# Side-chain replacements in a nanobody against a Neobacillus DUF6508 domain-containing protein

The nanobody covers a mixed surface on its target, a DUF6508 domain-containing protein from Neobacillus. Helices present charged and aromatic side chains, next to a short strand and neighbouring loops.

Target sequence: MNYKKQIDYIPYFANDKTEFCKWISGYPNYDDRLGDFINSIYETDLLKKDYLDDINGKITDKDIIKAIPTSNFELLKSILTYYVRQERFCDGIWAMAAKEKVFLKILYRLREIVGQ

Starting nanobody (VHH) sequence: QVQLQESGGGLVQAGGSLTLSCAVSGLTRPAYGMGWFRQAPGKEREFVAAITKLDGYTYYTDSVKGRFTISRDNAKNTVFLQMNSLKPEDTAVYYCAASTQVGGSYRAVVLAMAYWGQGTQVTVSS

Modelled complex:
Amino acid sequence: MNYKKQIDYIPYFANDKTEFCKWISGYPNYDDRLGDFINSIYETDLLKKDYLDDINGKITDKDIIKAIPTSNFELLKSILTYYVRQERFCDGIWAMAAKEKVFLKILYRLREIVGQ
Amino acid sequence: QVQLQESGGGLVQAGGSLTLSCAVSGLTRPAYGMGWFRQAPGKEREFVAAITKLDGYTYYTDSVKGRFTISRDNAKNTVFLQMNSLKPEDTAVYYCAASTQVGGSYRAVVLAMAYWGQGTQVTVSS
């Protein structure tokens, strides 16, 4: 499986000046490129059905984020799936994951694992 | 230009069924949300059903749950509303809606609808 399309988002997430969303009447209006990134993830095998099993020993977002740099491929997929799926339950998670460099860290680790 | 074309409306007896269809053309971005709203005479337009592209999640207003089924054909950018067990209270103009805004929650999906069809009349006689 080729993940170049996703890895090529690294400069987008690394840009500290990017406005990832605007809040309109209490819900997020996401930058189109962020939405396209999320859509591109659904085109891959990176989303795991049972992702919560891999991360249920991690109590906070800080714990999950700390695991990213040393995660193997299966754990990395579960972490990515967690942040992609959480938007359904809480508006703004994708913007937080972008702004706090969570997606960036995931993509750096993905690039390391797949040898790019 | 973006166009939404509804079809499938008409007159039907109570207890009957109809299938509404809406084809969306002219979008330069994916239709991340699609749905149906309706407006009865003298009332405000109300949400009926929505479906997302990414996960295929469906949302329904309470009064139609179990009777209506929304589905979509992503390749054709077409959304369908199967309406079964129709009641006179379902009489309304039904509007197709679409959004190119990706959203995760029910509220975000419904509020992001930005493109609207002209509407198709559904009349349910007793």
């Amino acid at each position: 499986m080729n993940y170049k399309k996703q890895i090529d988002y690294i400069p987008y997430f690394a840009n500290d000046k990017t406005e990832f969303c605007k809040w309109i009447s209490g819900y997020p209006n996401y930058d189109d490129r962020l939405g396209d990134f999320i859509n591109s993830i659904y085109e891959t095998d990176l989303l795991k059905k049972d992702y919560l099993d891999d991360i249920n020993g991690k109590i906070t977002d800080k714990d999950i984020i700390k695991a990213i740099p040393t995660s193997n491929f299966e754990l990395l997929k579960s972490i990515l799936t967690y942040y992609v799926r959480q938007e359904r339950f809480c508006d703004g998670i994708w913007a937080m994951a972008a702004k706090e460099k969570v997606f960036l860290k995931i993509l750096y680790r993905l690039r390391e694992i797949v040898g790019q | 230009q973006v166009q939404l074309q509804e079809s499938g409306g008409g007159l039907v007896q109570a207890g009957g069924s109809l299938t509404l269809s809406c084809a969306v053309s002219g979008l330069t971005r994916p239709a991340y949300g699609m749905g149906w709203f309706r407006q009865a005479p003298g009332k405000e337009r109300e949400f009926v059903a929505a479906i997302t592209k990414l996960d295929g999640y469906t949302y329904y207003t309470d009064s139609v749950k179990g009777r209506f089924t929304i589905s979509r054909d992503n390749a054709k950018n077409t959304v369908f509303l199967q309406m079964n067990s129709l009641k006179p209270e379902d009489t309304a103009v039904y509007y197709c809606a679409a959004s190119t805004q990706v959203g995760g929650s029910y509220r975000a999906v419904v509020l992001a609808m930005a493109y609207w069809g002209q509407g198709t009349q559904v009349t349910v006689s007793s």

Every structure and binding outcome described here comes from computation rather than experiment. Numbering runs sequentially along each chain, not by an antibody scheme, and residues belong to the binder unless marked as the target's.

In the starting design, CDR1 residue R29 forms salt bridges with target D32 and D36. CDR2 meets target N39, Y42, R85 and R88, while CDR3 lies along the strand and reaches target D91 and W94. Each candidate is made from the template, the best design so far, and compared with it.

## 1. L111R

The L111R variant is predicted to bind about as strongly as the template. In CDR3, L111 rests against target Y27, and arginine does the same, probably through the hydrocarbon part of its side chain. The charge brings no evident benefit, and leucine stays.

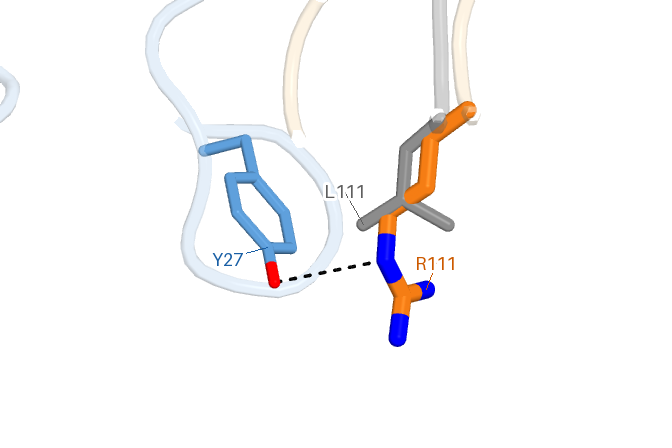
L111R beside target Y27, with the old side chain in gray, the new one in orange and the target in blue. Each close-up shows one of several predicted models, with close polar atoms joined by dashes; the text goes by what most predictions agree on, which may be fewer bonds.

## 2. Y59Q

With Y59Q, predicted binding goes down. This CDR2 tyrosine only grazes target R88, and glutamine makes no steady contact. New links elsewhere, a D55 salt bridge to target R88 and a Q101 hydrogen bond to target N29, do not compensate. The ring may matter more than its light contact suggests, and it is retained.

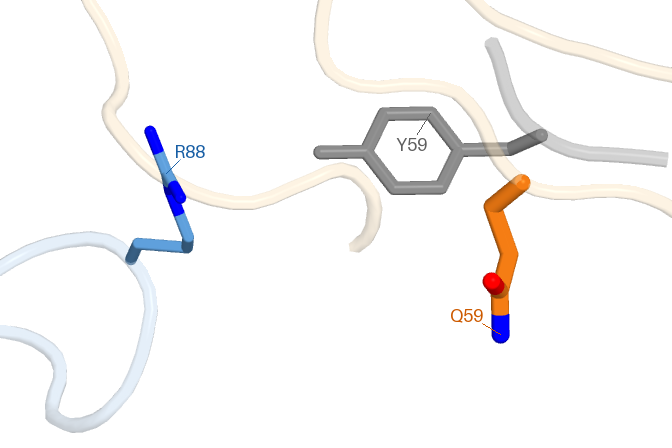
Y59Q shown with target R88.

## 3. Y106E

By the model's reckoning, the Y106E variant is a stronger binder than the template. Neither residue at this CDR3 position makes steady contact with the target, and the D55 salt bridge to target R85 is lost, so the contacts do not explain the gain. Y106E is carried forward.

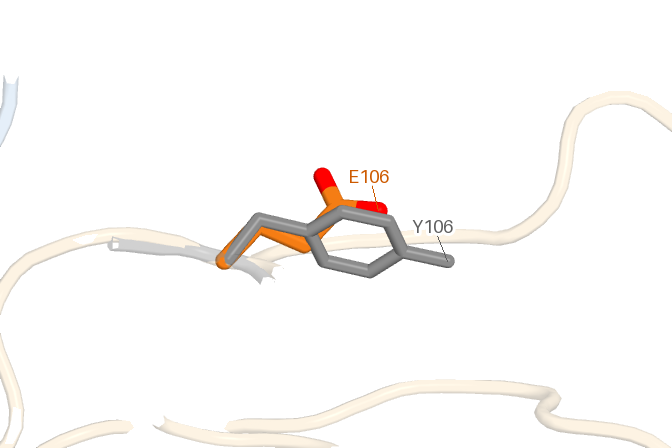
Y106E, with no target residue near enough to be drawn.

## 4. R107L

R107L is expected to impair binding. In CDR3, R107 hydrogen-bonds to the backbone of target loop residues S25 and G26. A leucine side chain cannot donate such bonds and loses steady contact, which probably accounts for the decline. Q101 also trades its packing against target N29 for a hydrogen bond to target D32. The template keeps R107.

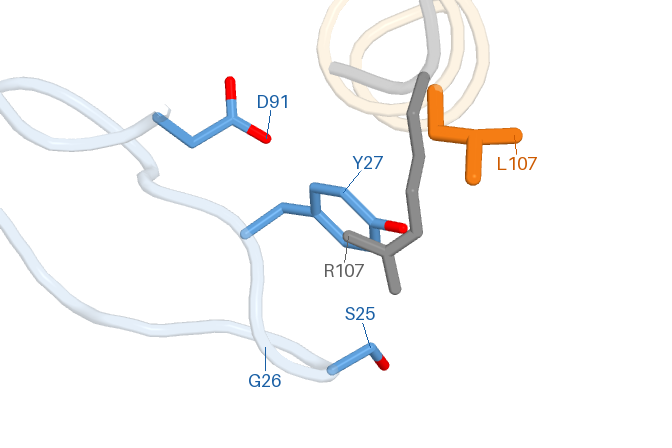
R107L shown with target S25, G26, Y27 and D91.

## 5. L111S

L111S may leave the binder about as potent as the template in modelled binding. Serine still lies against target Y27, although the backbone hydrogen bond to that residue disappears. R107 gains contact with the same ring and loses its bond to target S25. Position 111 appears tolerant of both size and polarity, and the template is unchanged.

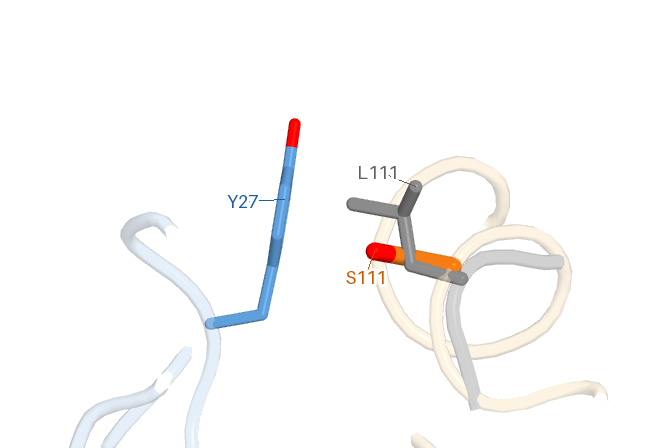
L111S shown with target Y27.

## 6. Y59W

The Y59W variant is computed to bind about as well as the template. Y59 now hydrogen-bonds to target R88, whereas tryptophan has no steady contact, and R107 loses its bond to target S25. Since tryptophan is tolerated and glutamine is not, an aromatic ring may count for more than the hydrogen bond. Tyrosine stays.

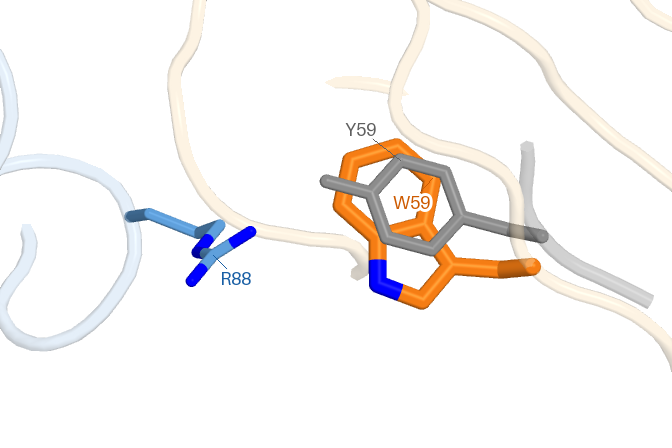
Y59W shown with target R88.

## 7. A112R

Predicted binding falls with A112R. This CDR3 alanine sits at the edge of target Y27, while arginine reaches the backbone of target P28 with a hydrogen bond. R107 gains packing and a hydrogen bond with target Y27, but the bonds from Y32 to target D36 and from R107 to target S25 are lost. Accommodating the long side chain may cost more than it returns, and the replacement is dropped.

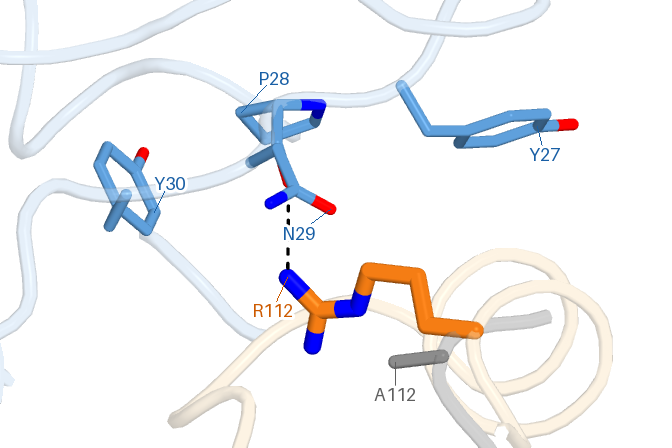
A112R shown with target Y27, P28, N29 and Y30.

## 8. A108S

The model rates the A108S variant about as good a binder as the template. Alanine at this CDR3 position only brushes target Y27 and D91. Serine packs against the former and hydrogen-bonds to the latter, but the new bond may merely replace bonds to water. A108 remains.

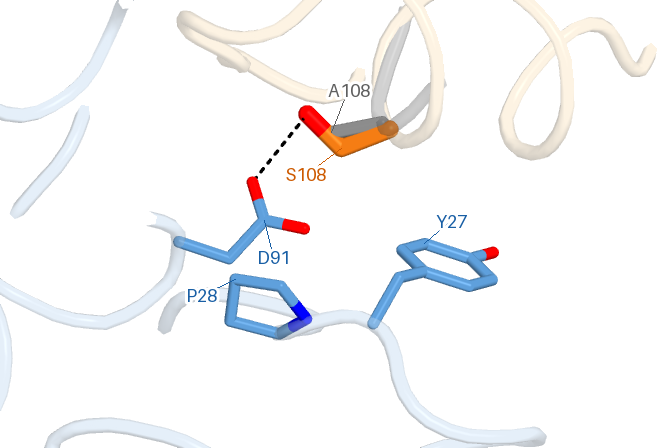
A108S shown with target Y27, P28 and D91.

## 9. G104L

G104L probably improves binding, according to the prediction. Lacking a side chain, this CDR3 glycine scarcely reaches target E87 and R88. Leucine packs against both and against target W94, plausibly burying the indole face and the hydrocarbon stems of the charged residues. The D55 salt bridge to target R85 returns, while the bonds from Y32 to target D36 and from R107 to target S25 are lost. G104L joins Y106E in the template.

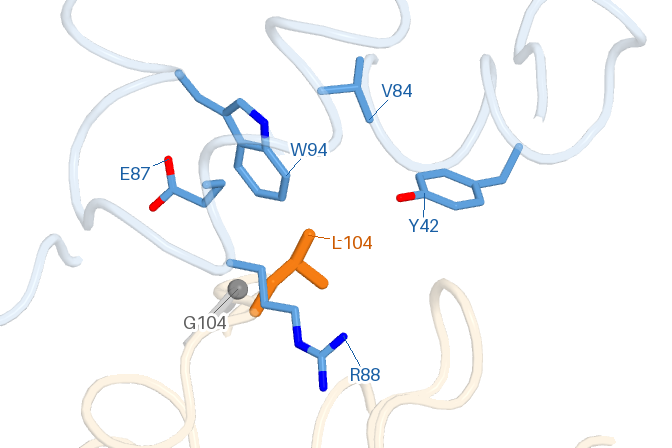
G104L shown with target Y42, V84, E87, R88 and W94.

## 10. L54Y

L54Y is predicted to render the binder far less potent at binding the target. In CDR2, L54 lies against target helix residues N39 and Y42. Tyrosine keeps both contacts and adds a hydrogen bond to target N39, and R107 regains its bond to target S25. These contacts do not explain the large loss, though a rigid, more polar side chain may fit poorly here. Leucine is kept.

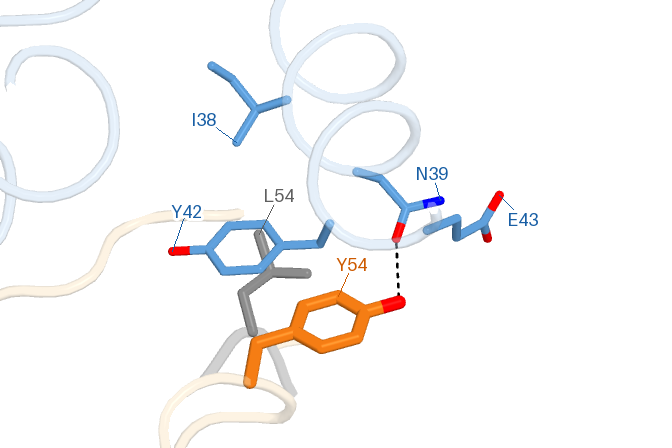
L54Y shown with target I38, N39, Y42 and E43.

## 11. A114S

The A114S variant is expected to bind about as strongly as the template. Neither alanine nor serine at this CDR3 position steadily touches the target, so the added hydroxyl has no partner across the interface. The replacement is not adopted.

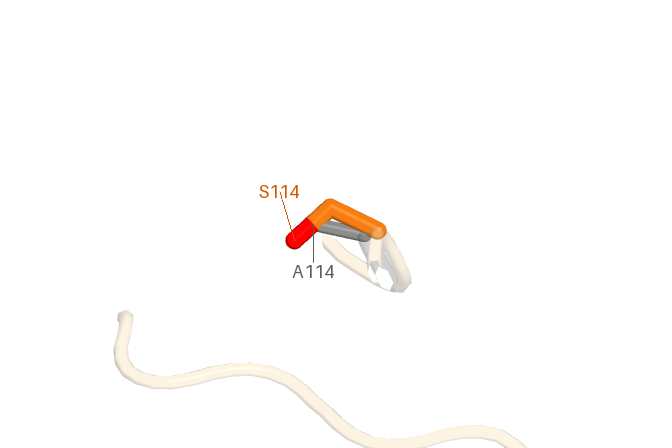
A114S, with no target residue near enough to be drawn.

## 12. Y59T

With Y59T, computed binding goes down. Threonine has no ring and loses the hydrogen bond to target R88. Nearby D55 gives up its contacts with target Y42 and R85 for a salt bridge to target R88, and R107 gains one to target D91. This shift suggests that the tyrosine helps to organize CDR2. The template keeps Y59.

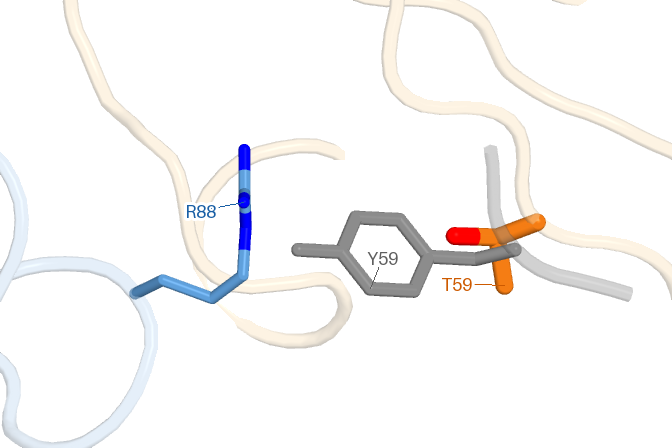
Y59T shown with target R88.

## 13. S105F

By the model's reckoning, the S105F variant is a far weaker binder than the template. In CDR3, S105 hydrogen-bonds to target D91. The variant cannot be placed reliably on the target, so its contacts are unknown. A likely cause is that the phenyl ring is too bulky for this charged site. Serine stays.

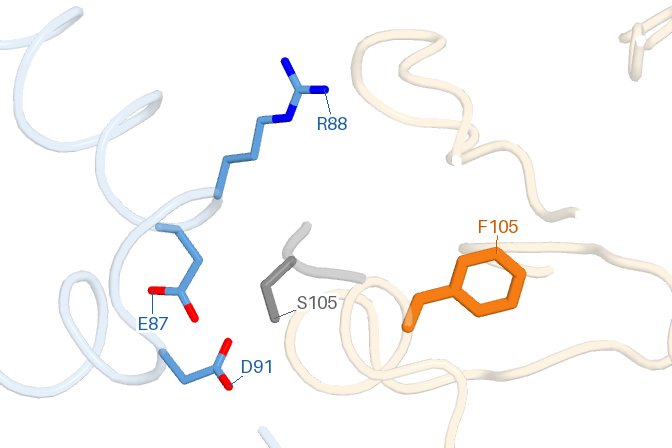
S105F laid onto the template's pose, with target E87, R88 and D91.

## 14. S105G

S105G probably makes little difference to predicted binding. Glycine loses the hydrogen bond and only skims target E87, R88 and D91, while R107 bonds to target S25 and A108 settles against target Y27. Taken with the phenylalanine result, this suggests that small size matters more than the hydroxyl. The template is unchanged.

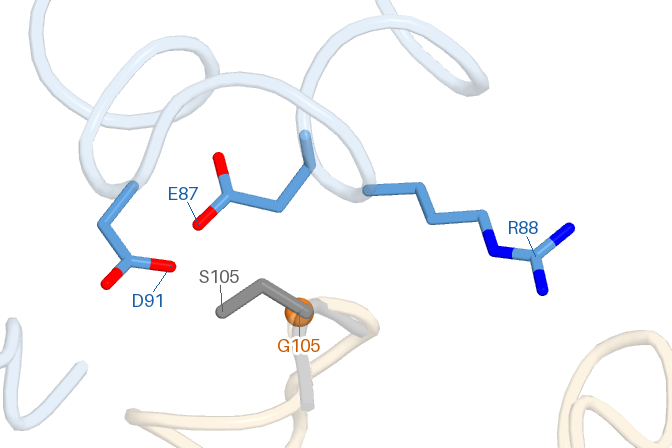
S105G shown with target E87, R88 and D91.

## 15. G103S

In the model, G103S may make the binder more potent than the template at binding the target. Glycine and serine at this CDR3 position both make only marginal contact with target W94, so the contacts offer no explanation. Serine could favor the bound shape by restricting the loop's flexibility. G103S is carried forward with Y106E and G104L.

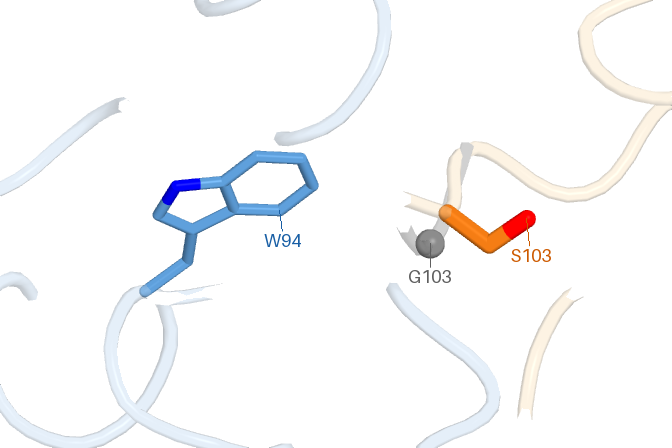
G103S shown with target W94.

## 16. Y59D

The Y59D variant is predicted to bind far less strongly than the template. Aspartate could in principle pair with target R88, but it makes no steady contact, and the tyrosine's hydrogen bond is gone. S105 also loses its contacts with target R88 and D91. Adding a short, charged side chain may compound the loss of the ring. The candidate is set aside.

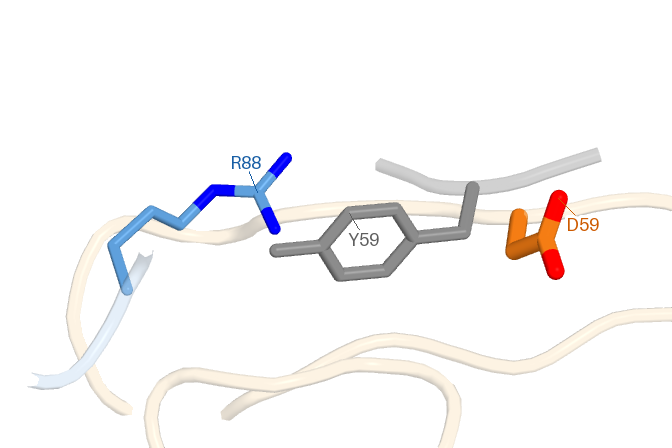
Y59D shown with target R88.

## 17. L54T

Modelled binding drops sharply with L54T. Leucine in this template packs against target Y42, while threonine touches both target Y42 and N39 and hydrogen-bonds to the latter. D55 loses its hydrogen bond to target Y42 and switches its salt bridge from target R85 to R88. V102 shifts from target Y30 to I38, and Y32 regains its bond to target D36.

Both tyrosine and threonine thus add a hydrogen bond yet fare much worse, which suggests that the site prefers leucine's nonpolar shape. L54 is retained.

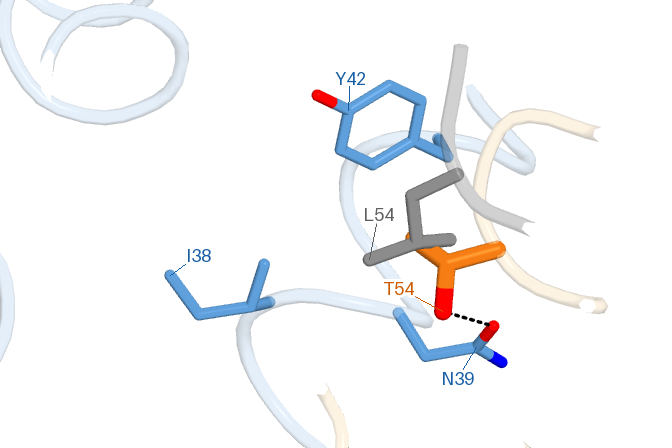
L54T shown with target I38, N39 and Y42.

## 18. Y59M

The model rates the Y59M variant a weaker binder than the template. Methionine loses the hydrogen bond to target R88 and finds no steady contact. D55 pairs with target R88 at the expense of its hydrogen bond to target Y42 and salt bridge to target R85. A flexible hydrophobic chain apparently cannot stand in for the ring, and Y59 stays.

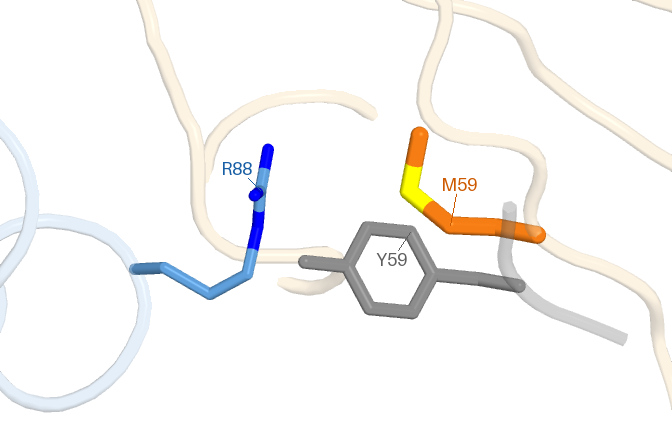
Y59M shown with target R88.

## The resulting design

The best design overall carries G103S, G104L and Y106E, all in CDR3. It is predicted to bind far better than the starting nanobody, and its interface is modelled with confidence.

Final sequence: QVQLQESGGGLVQAGGSLTLSCAVSGLTRPAYGMGWFRQAPGKEREFVAAITKLDGYTYYTDSVKGRFTISRDNAKNTVFLQMNSLKPEDTAVYYCAASTQVSLSERAVVLAMAYWGQGTQVTVSS

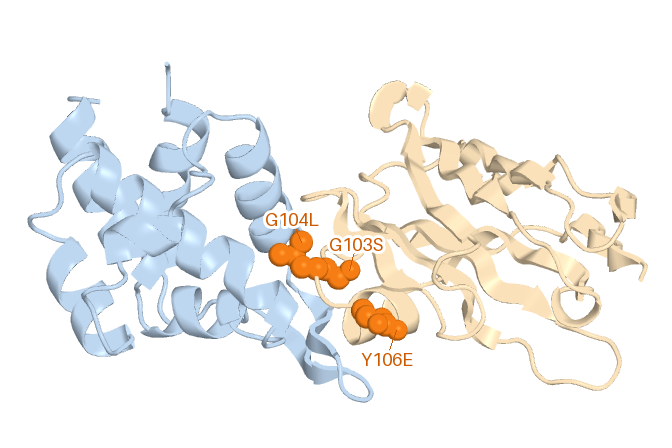
The final complex, with the target in pale blue, the binder in pale orange and the side chains that differ from the start as orange spheres.

## What the target wants from a binder

The predictions favor nonpolar packing supported by polar links. L54 lies against target Y42, V102 against target Y30, G35 and W94, and L104 against target E87, R88 and W94. Around them, R29 pairs with target D32 and D36, K53 bonds to target N39, D55 engages target Y42 and R85, Y57 rests on target R88, and Q101 bonds to the target strand. Of these positions, only 54 and 104 are tested directly, and both favor leucine.

The predictions also favor an aromatic ring at 59, a small residue at 105, and arginine at 107 to reach the target's loop backbone. Serine at 103 and glutamate at 106 help without making new contacts of their own, while positions 108, 111 and 114 tolerate the replacements tried.

They argue against nonaromatic residues at 59, especially aspartate, against tyrosine or threonine at 54, and against bulk at 105 or arginine at 112. An extra hydrogen bond alone is a poor guide to predicted binding on this surface.